Variants of an antibody Fv against an HTH cro/C1-type domain-containing protein

The target was an HTH cro/C1-type domain-containing protein, from a helix-turn-helix family commonly involved in DNA binding. The site comprised two helical stretches and their adjoining loops, with a mixture of charged and nonpolar side chains.

Target sequence: MIISNLAVLLAERKLKVADLVRSTGINKSTLHKLYNDESVRIDFETIDKICIALDVEVGDLLIFKKNDNNQNDKD

Starting Fv: VH: QVQLVQSGAEVKKPGASVKVSCKASGYTSTIVYIHWVRQAPGQGLEWMGYIILHSGATKYNEKFKGKATMTSDTSASTAYMELSSLRSDDTAVYYCARPSDSTRALAYWGQGTTVTVSS VL: DIVMTQSPSTLSASVGDRVTITCKASQSVNKYLAWYQQKPGKAPKLLISDATSLQSGVPSRFSGSGSGTEFTLTISSLQPDDFATYFCQQVGYPSTTFGQGTKLEIK

Predicted complex (target, then binder):
Amino acid sequence: MIISNLAVLLAERKLKVADLVRSTGINKSTLHKLYNDESVRIDFETIDKICIALDVEVGDLLIFKKNDNNQNDKD
Amino acid sequence: QVQLVQSGAEVKKPGASVKVSCKASGYTSTIVYIHWVRQAPGQGLEWMGYIILHSGATKYNEKFKGKATMTSDTSASTAYMELSSLRSDDTAVYYCARPSDSTRALAYWGQGTTVTVSS
Amino acid sequence: DIVMTQSPSTLSASVGDRVTITCKASQSVNKYLAWYQQKPGKAPKLLISDATSLQSGVPSRFSGSGSGTEFTLTISSLQPDDFATYFCQQVGYPSTTFGQGTKLEIK
């Protein structure tokens, strides 16, 4: 499943969601949902604005986690 | 209007330290990155790192960890870079620069600070 | 680290010439490439962001193209003011890197 890393990225930069709202103009509710890992969709423009503001790649913001029963340990 | 004004030229002996300042003005953003870029005589541009002016958070080019220390003074809207244990090969022009709000490219540059390290 | 390689290192040309400068990345940087102009004793000036986007106040004779690993800066008709050193920079990764520079000299 895909999870949001926004909380970690903000913490590393000593920033709050409010700082990102002011910097990007993205709707506060949208950013709080992303911060709390409650988002079910996100558009490319929103991703682009966040990645610019935080100086990160998409893969730093949105992380794909494999399920718990991945049995690829022999390889 | 965005401006970046740097401190004046410095002449230092090997082993000394120097602190360069970059005063930022004219911005309206809440997240202000100040990058440091060096240029040795006759050489290209080399990225050293950045500081987020108001939060104090930093990212360093690994090459300059231990050499450069970036700090900020939020009340003065000023970023600082200190170079320690100066050597002759630290002789360079040191620029501060910042991106615009719409791109990571460095849209605004300070005038540069020449640091000369002579034995 | 992403290595940015410019070619040529030095380019001699005359006023009115069309010139191209190439920048090659060791890995894809998507469209996140900038071009700068620098004159002796001066700070670099941003010309182009996002590979193709011309900065405000930059003459339309400057253009950028490319994506991924190969990028080109073109000056369609050189003016006397264009003799300078040009740098590319990848800004697609947090540890940004510059090309080594291309010096554009008058022939």
């Amino acid at each position: 499943m895909i999870i949001s890393n926004l909380a970690v990225l903000l913490a590393e930069r000593k920033l709050k969601v409010a700082d990102l709202v002011r910097s990007t103009g993205i709707n506060k509710s949208t950013l709080h949902k992303l911060y709390n890992d409650e988002s079910v969709r996100i558009d490319f423009e929103t991703i682009d604005k966040i990645c610019i503001a935080l100086d990160v790649e998409v893969g730093d913001l949105l992380i794909f986690k494999k399920n718990d029963n991945n049995q690829n340990d022999k390889d | 209007q965005v401006q970046l004004v740097q401190s004046g030229a410095e002449v230092k002996k090997p082993g000394a330290s120097v602190k360069v300042s970059c005063k930022a003005s004219g911005y309206t953003s809440t997240i202000v990155y100040i990058h440091w870029v060096r240029q040795a005589p006759g050489q290209g541009l080399e990225w050293m790192g950045y500081i987020i002016l108001h939060s104090g958070a930093t990212k360093y080019n690994e090459k300059f960890k231990g050499k450069a220390t970036m700090t900020s003074d939020t009340s003065a809207s000023t970023a600082y870079m200190e170079l320690s244990s100066l050597r002759s090969d630290d002789t360079a022009v040191y620029y501060c620069a910042r991106p615009s709000d719409s791109t990571r490219a460095l849209a605004y540059w300070g005038q540069g600070t020449t640091v000369t390290v002579s034995s | 680290d992403i290595v940015m390689t410019q070619s040529p290192s030095t380019l001699s040309a005359s006023v009115g010439d069309r010139v191209t400068i190439t920048c090659k990345a060791s890995q894809s940087v998507n469209k996140y490439l900038a071009w700068y102009q620098q004159k002796p004793g001066k700070a670099p000036k941003l010309l182009i962001s996002d590979a193709t986007s011309l900065q405000s106040g930059v003459p339309s004779r400057f253009s950028g193209s490319g994506s991924g690993t190969e990028f080109t800066l073109t000056i369609s008709s050189l003016q006397p003011d264009d003799f300078a050193t040009y740098f590319c920079q990848q800004v697609g990764y947090p540890s940004t890197t510059f090309g080594q520079g291309t010096k554009l000299e008058i022939k």

All structures and outcomes were computed by a structure prediction model rather than measured, and real binding may differ. Binder residues are marked HC (heavy chain) or LC (light chain), and unmarked residues belong to the target. Numbering is sequential along each chain and follows no antibody scheme. Each trial was made on, and compared with, the best design so far, called the template.

Trial 1. HC Asp101Val and HC Arg104Trp were combined in CDR-H3. The aspartate had grazed target Ile52, while the arginine had formed a salt bridge with Asp55 and a hydrogen bond to the Val56 backbone. By the model, the variant was less likely to bind. It could not be placed reliably on the target. Losing a positive charge beside Asp55 was a plausible cause, although the two edits were not separated.

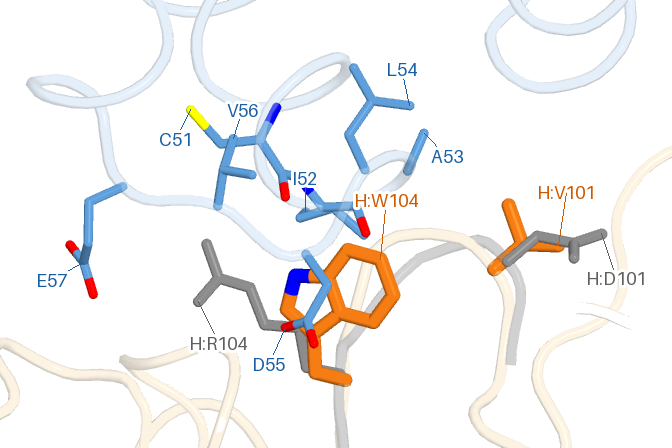
HC Arg104Trp and HC Asp101Val laid onto the template's pose near target Ile52, Asp55 and Val56, with old side chains gray, new ones orange and target residues blue. These views use one predicted model apiece and draw its polar contacts as dashes; only those that persist from model to model count as bonds in the text.

Trial 2. HC Tyr50Trp, in CDR-H2, accompanied HC Arg104Asn. The tyrosine had lightly touched Arg13 and Asp55, and the arginine had held Asp55 and Val56. Binding was predicted to be less likely, and no dependable pose emerged. Asparagine, short and neutral, could not replace the salt bridge, and the bulk of tryptophan may also have mattered.

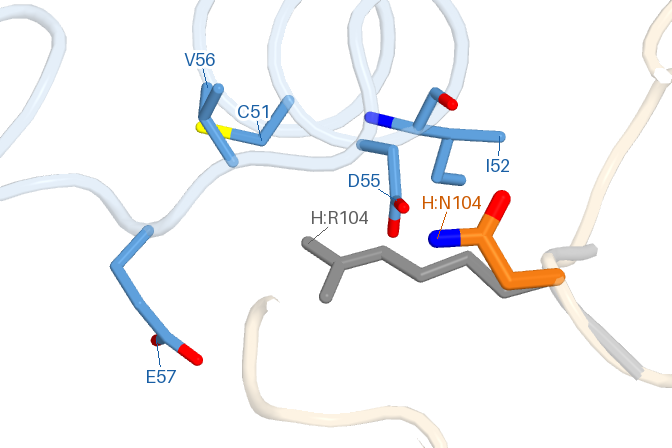
HC Arg104Asn laid onto the template's pose beside target Asp55, Val56 and Glu57.

Trial 3. HC Arg104Lys was paired with LC Tyr32Arg in CDR-L1. The heavy-chain arginine had engaged Asp55 and Val56, whereas the tyrosine had made no lasting contact. The model rated this variant more likely to bind, and it became the template. HC Lys104 lay against Asp55, kept the Val56 backbone bond and formed a salt bridge with Glu57. LC Arg32 also paired with Glu57, and LC Tyr93 gained contact with Asp60. Two positive groups around Glu57 probably suited this acidic loop, though neither edit could be credited alone.

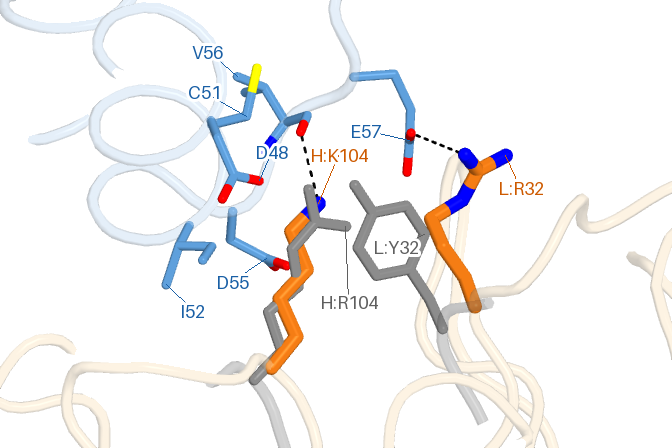
HC Arg104Lys and LC Tyr32Arg with target Asp55, Val56 and Glu57.

Trial 4. LC Gly92Lys changed a CDR-L3 residue that had no regular target partner. By the model, the variant was about as likely to bind, and the template was kept. The lysine rested on Glu57 without forming a salt bridge, while LC Tyr93 lost Asp60, so one contact may have offset the other.

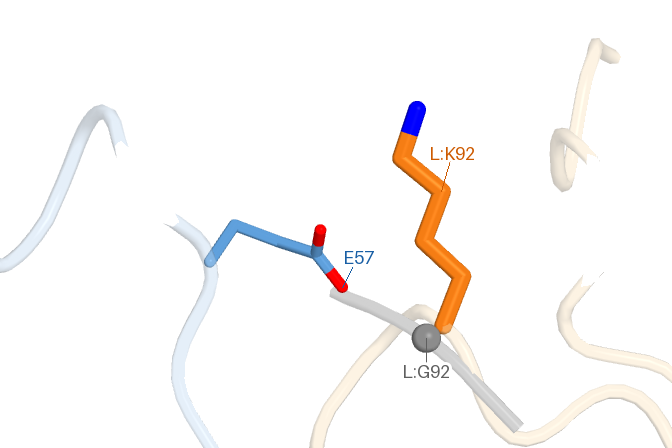
LC Gly92Lys beside target Glu57.

Trial 5. HC Tyr33Phe, in CDR-H1, was made with HC Ser55Asp, in CDR-H2. The tyrosine had lain against Leu54 and Asp55, and the serine had hydrogen-bonded to the Arg13 backbone and touched Lys14. The pair made binding less likely in the model. Without a trustworthy pose, contacts could not show which edit was responsible.

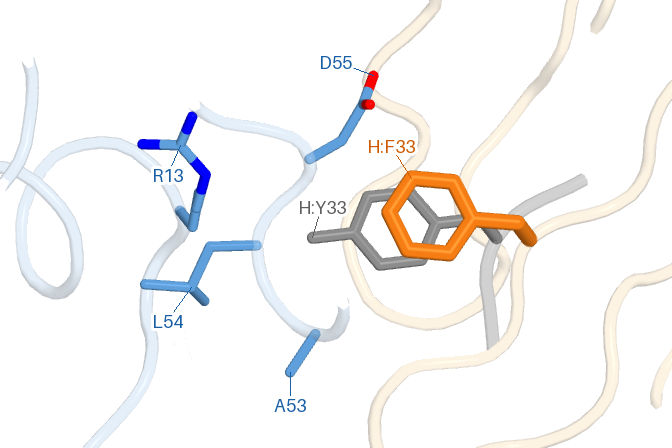
HC Tyr33Phe with target Arg13, Ala53, Leu54 and Asp55.

Trial 6. HC Ser55Leu and HC Lys104Val replaced the serine at Arg13 and Lys14 and the lysine at Asp55, Val56 and Glu57. The variant was far less likely to bind, by the model, and its placement was uncertain. Neither new side chain could offer a hydrogen bond or a charge, so polar anchors were probably lost on both sides of the site.

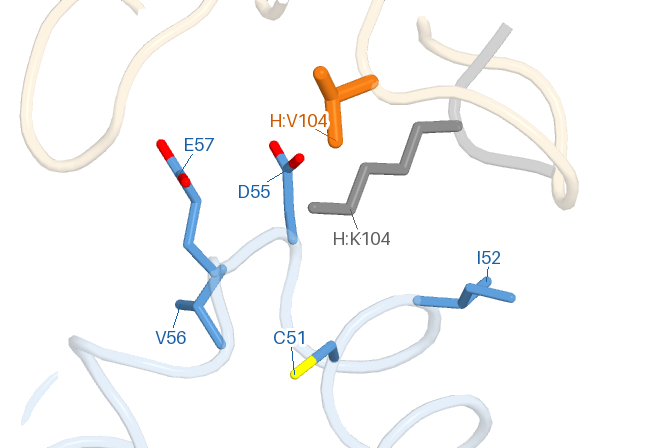
HC Lys104Val with target Asp55, Val56 and Glu57.

Trial 7. HC Tyr33Phe was combined with LC Tyr93Ser in CDR-L3. The heavy-chain tyrosine had contacted Leu54 and Asp55, and the light-chain one Asp60. Predicted binding became more likely, and both edits were carried forward. HC Phe33 kept the same partners, while LC Ser93 made no persistent contact, so the contacts did not explain the gain. The result did suggest that HC Ser55Asp had been the liability in trial 5.

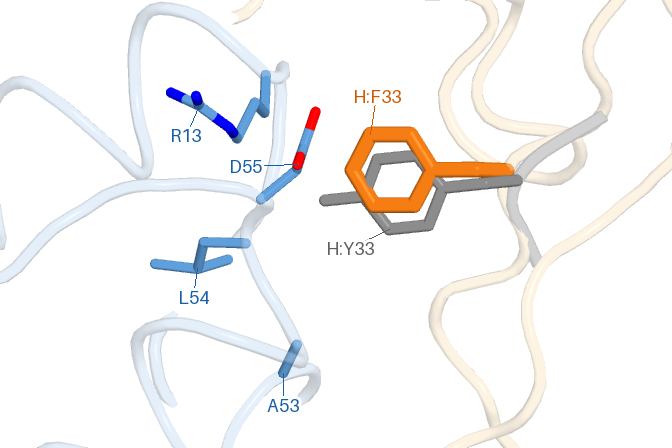
HC Tyr33Phe near target Ala53, Leu54 and Asp55.

Trial 8. HC Ser55Tyr alone replaced the serine that had bonded to the Arg13 backbone and touched Lys14. The model judged the variant less likely to bind. The tyrosine reached Leu15 and Asp19, hydrogen-bonding to the latter, but gave up both original contacts. A small residue able to bond to the nearby backbone apparently suited this position, consistent with the aspartate and leucine variants.

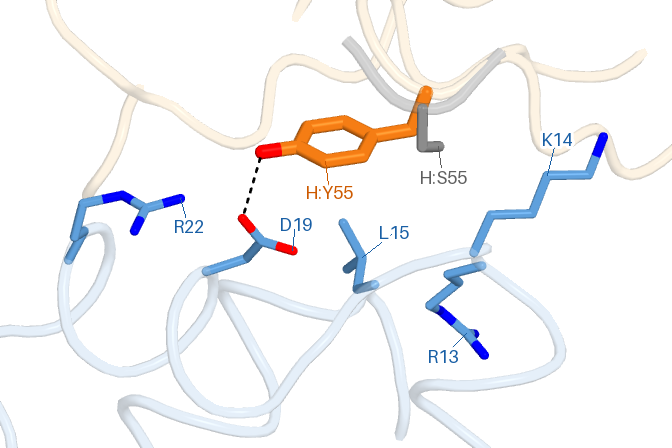
HC Ser55Tyr with target Arg13, Lys14, Leu15 and Asp19.

Trial 9. HC Ile31Met altered a CDR-H1 residue that had sat against Leu15, Leu20 and Ser23. The modelled likelihood of binding was essentially unchanged, and the template stood. Methionine additionally touched Asp19, Ala53 and Leu54. Elsewhere, HC Lys104 met target Ile52, and LC Arg32 formed a salt bridge with Asp48. The extra contacts brought no evident benefit, perhaps because ordering a flexible methionine carried a cost.

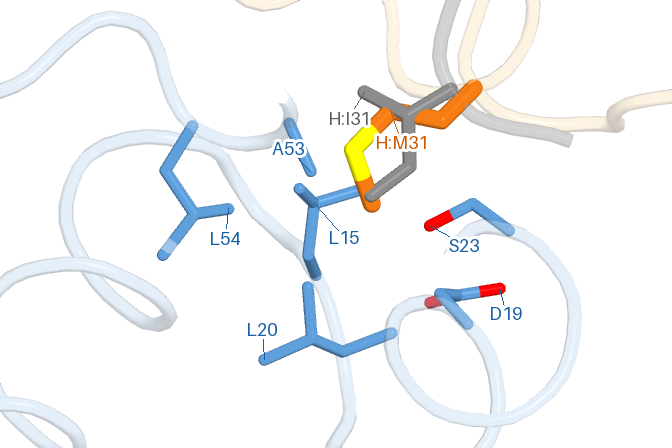
HC Ile31Met among target Leu15, Asp19, Leu20, Ser23, Ala53 and Leu54.

Trial 10. HC Ile52Gln replaced a CDR-H2 isoleucine that had leaned on Arg13. This single edit left the design far less likely to bind, according to the model, and no reliable pose was obtained. The isoleucine had probably covered the hydrocarbon part of the arginine side chain, a role for which polar glutamine was poorly suited.

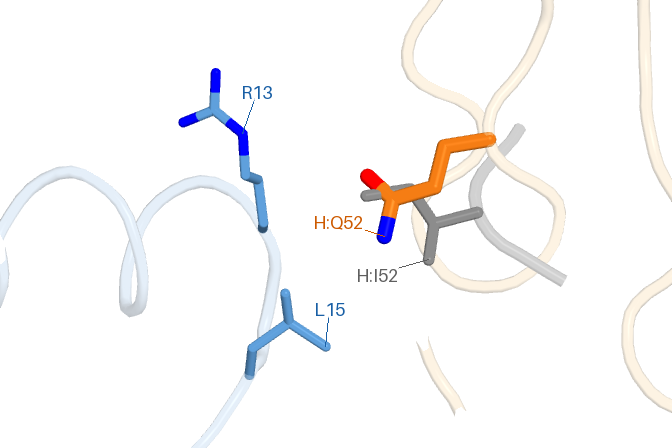
HC Ile52Gln with target Arg13 and Leu15.

Trial 11. HC Thr103Ile and HC Lys104Arg changed neighbours in CDR-H3. The threonine had brushed target Ile52, and the lysine had engaged Asp55, Val56 and Glu57. By the model, binding was less likely. HC Ile103 remained peripheral, while HC Arg104 kept the backbone bond and formed salt bridges with both Asp55 and Glu57. These seemingly favorable contacts did not account for the decline.

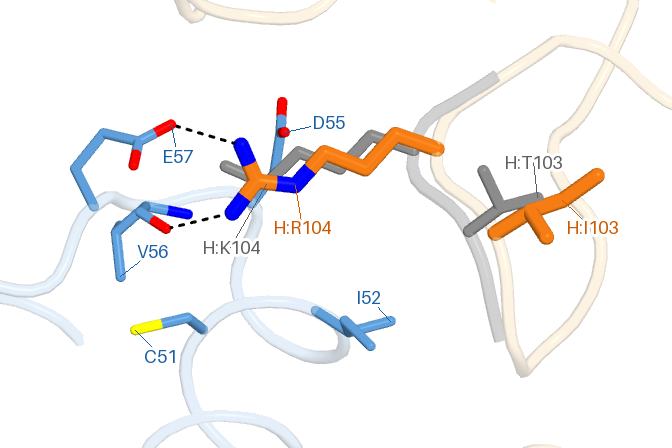
HC Lys104Arg and HC Thr103Ile with target Ile52, Asp55, Val56 and Glu57.

Trial 12. HC Ala57Gln, in CDR-H2, was paired with HC Lys104Tyr. The alanine had rested against Arg13 and Lys14, and the lysine against the loop from Asp55 to Glu57. The variant was predicted to be far less likely to bind and could not be positioned with confidence. Loss of the charge, crowding by the larger glutamine, or both could have been responsible.

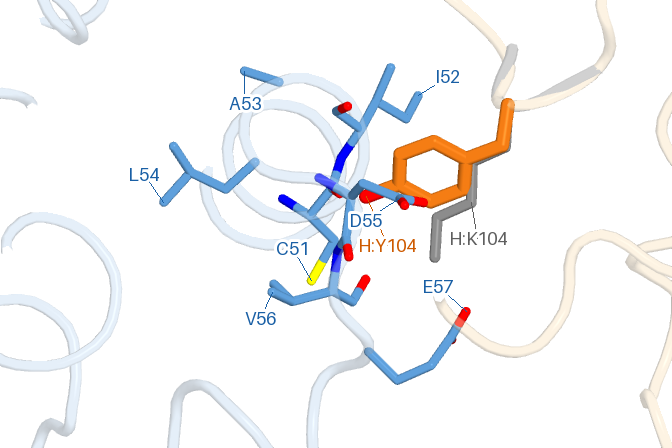
HC Lys104Tyr laid onto the template's pose near target Asp55, Val56 and Glu57.

Trial 13. HC Thr30Ser and HC Phe33Tyr were made in CDR-H1. The threonine had hydrogen-bonded to the backbone of Asp19 and Ser23 and touched Arg22, and the phenylalanine had covered Leu54 and Asp55. The model found binding less likely. HC Ser30 retained only the Asp19 bond. HC Tyr33 bonded to the backbone of Ala53 and Leu54 and lay against Ala53 and Asp55. The lost threonine contacts may have mattered, as may the cost of removing the tyrosine hydroxyl from water.

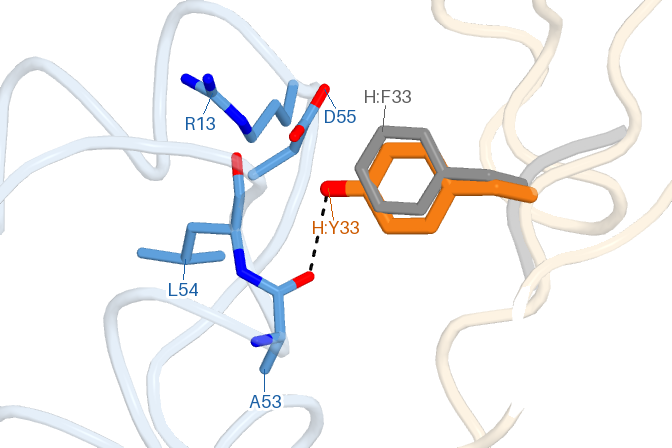
HC Phe33Tyr with target Ala53, Leu54 and Asp55.

Trial 14. LC Thr96Lys changed a CDR-L3 threonine that had made no consistent target contact. The variant was far more likely to bind, by the model, and became the template. LC Lys96 formed a salt bridge with Asp55, and HC Phe33 gained contact with Ala53. The long, positive side chain probably reached a carboxylate that threonine could not.

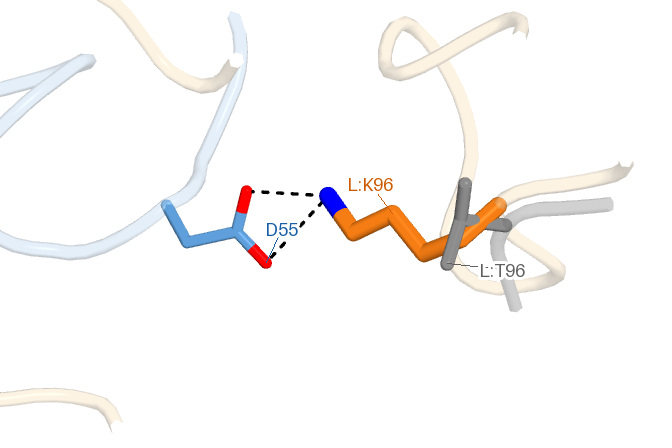
LC Thr96Lys beside target Asp55.

Trial 15. HC Tyr50Asp was combined with HC Lys104Ile. In this template the tyrosine had hydrogen-bonded to Asp55, and the lysine had paired with both Asp55 and Glu57 while bonding to the Val56 backbone. Binding was computed to be less likely. HC Asp50 lay close to target Asp55, and HC Ile104 merely packed against target Ile52 and Asp55. LC Arg32 picked up a Val56 backbone bond, but HC Thr30 lost its bond to Ser23 and HC Phe33 lost Ala53. Charge repulsion and the missing salt bridges were both plausible causes.

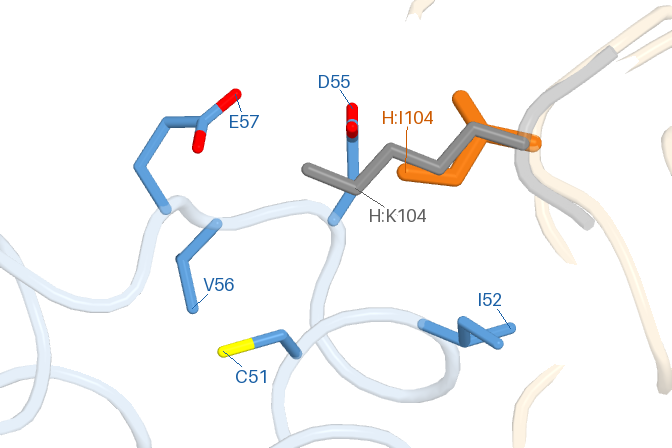
HC Lys104Ile with target Ile52, Asp55, Val56 and Glu57.

Trial 16. HC Lys104Arg accompanied LC Gly92Leu. The lysine had held Asp55, Val56 and Glu57, and the glycine had only skimmed Glu57. By the model, this variant was less likely to bind. HC Arg104 engaged Val56 and Glu57 but not Asp55, and LC Leu92 settled against Glu57. HC Ile31 lost contact with Asp19, as did HC Phe33 with Ala53. The larger side chains may have shifted the fit, although their effects were not separated.

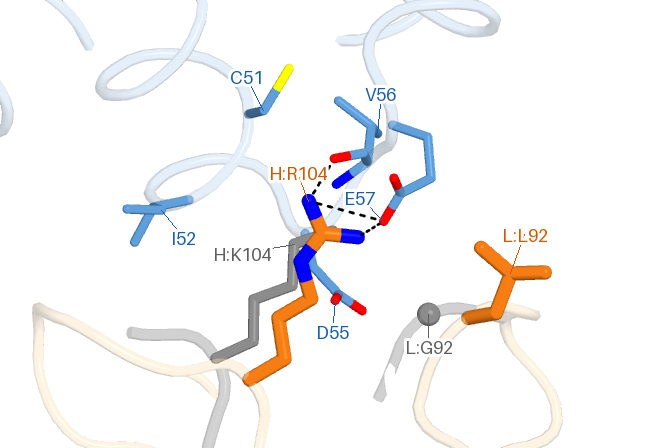
HC Lys104Arg and LC Gly92Leu with target Asp55, Val56 and Glu57.

The best design overall was that of trial 14, carrying HC Tyr33Phe, HC Arg104Lys, LC Tyr32Arg, LC Tyr93Ser and LC Thr96Lys. By the model, it was far more likely to bind than the starting Fv, and its interface was confidently predicted.

Final Fv: VH: QVQLVQSGAEVKKPGASVKVSCKASGYTSTIVFIHWVRQAPGQGLEWMGYIILHSGATKYNEKFKGKATMTSDTSASTAYMELSSLRSDDTAVYYCARPSDSTKALAYWGQGTTVTVSS VL: DIVMTQSPSTLSASVGDRVTITCKASQSVNKRLAWYQQKPGKAPKLLISDATSLQSGVPSRFSGSGSGTEFTLTISSLQPDDFATYFCQQVGSPSKTFGQGTKLEIK

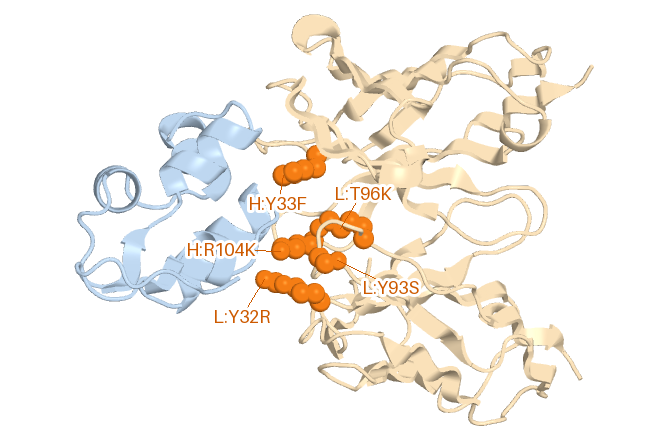
The final complex, with the target pale blue, the binder pale orange and side chains that differ from the start as orange spheres.

The predictions favored positive charge around the target's acidic loop: LC Lys96 at Asp55, LC Arg32 at Glu57, and HC Lys104 spanning both while bonding to the Val56 backbone. Of these, only LC Lys96 was tested alone. Every variant with a neutral residue at HC 104, or with arginine in place of lysine, ranked lower, though each carried a second edit. Nearby, the favored arrangement had HC Tyr50 hydrogen-bonding to Asp55 and the nonpolar ring of HC Phe33 over Ala53 to Asp55.

Across the site, the predictions favored hydrophobic HC Ile52 against Arg13 and small, hydrogen-bonding HC Ser55 at its backbone. Compact HC Ala57 and the backbone bonds of HC Thr30 had less direct support, and either isoleucine or methionine served at HC 31 against Leu15 and Leu20. The changes to avoid, by the model, were a polar replacement at HC 52, bulk at HC 55 and, probably, an acid beside target Asp55 or loss of the charge at HC 104. Additional contacts alone did not reliably make predicted binding more likely.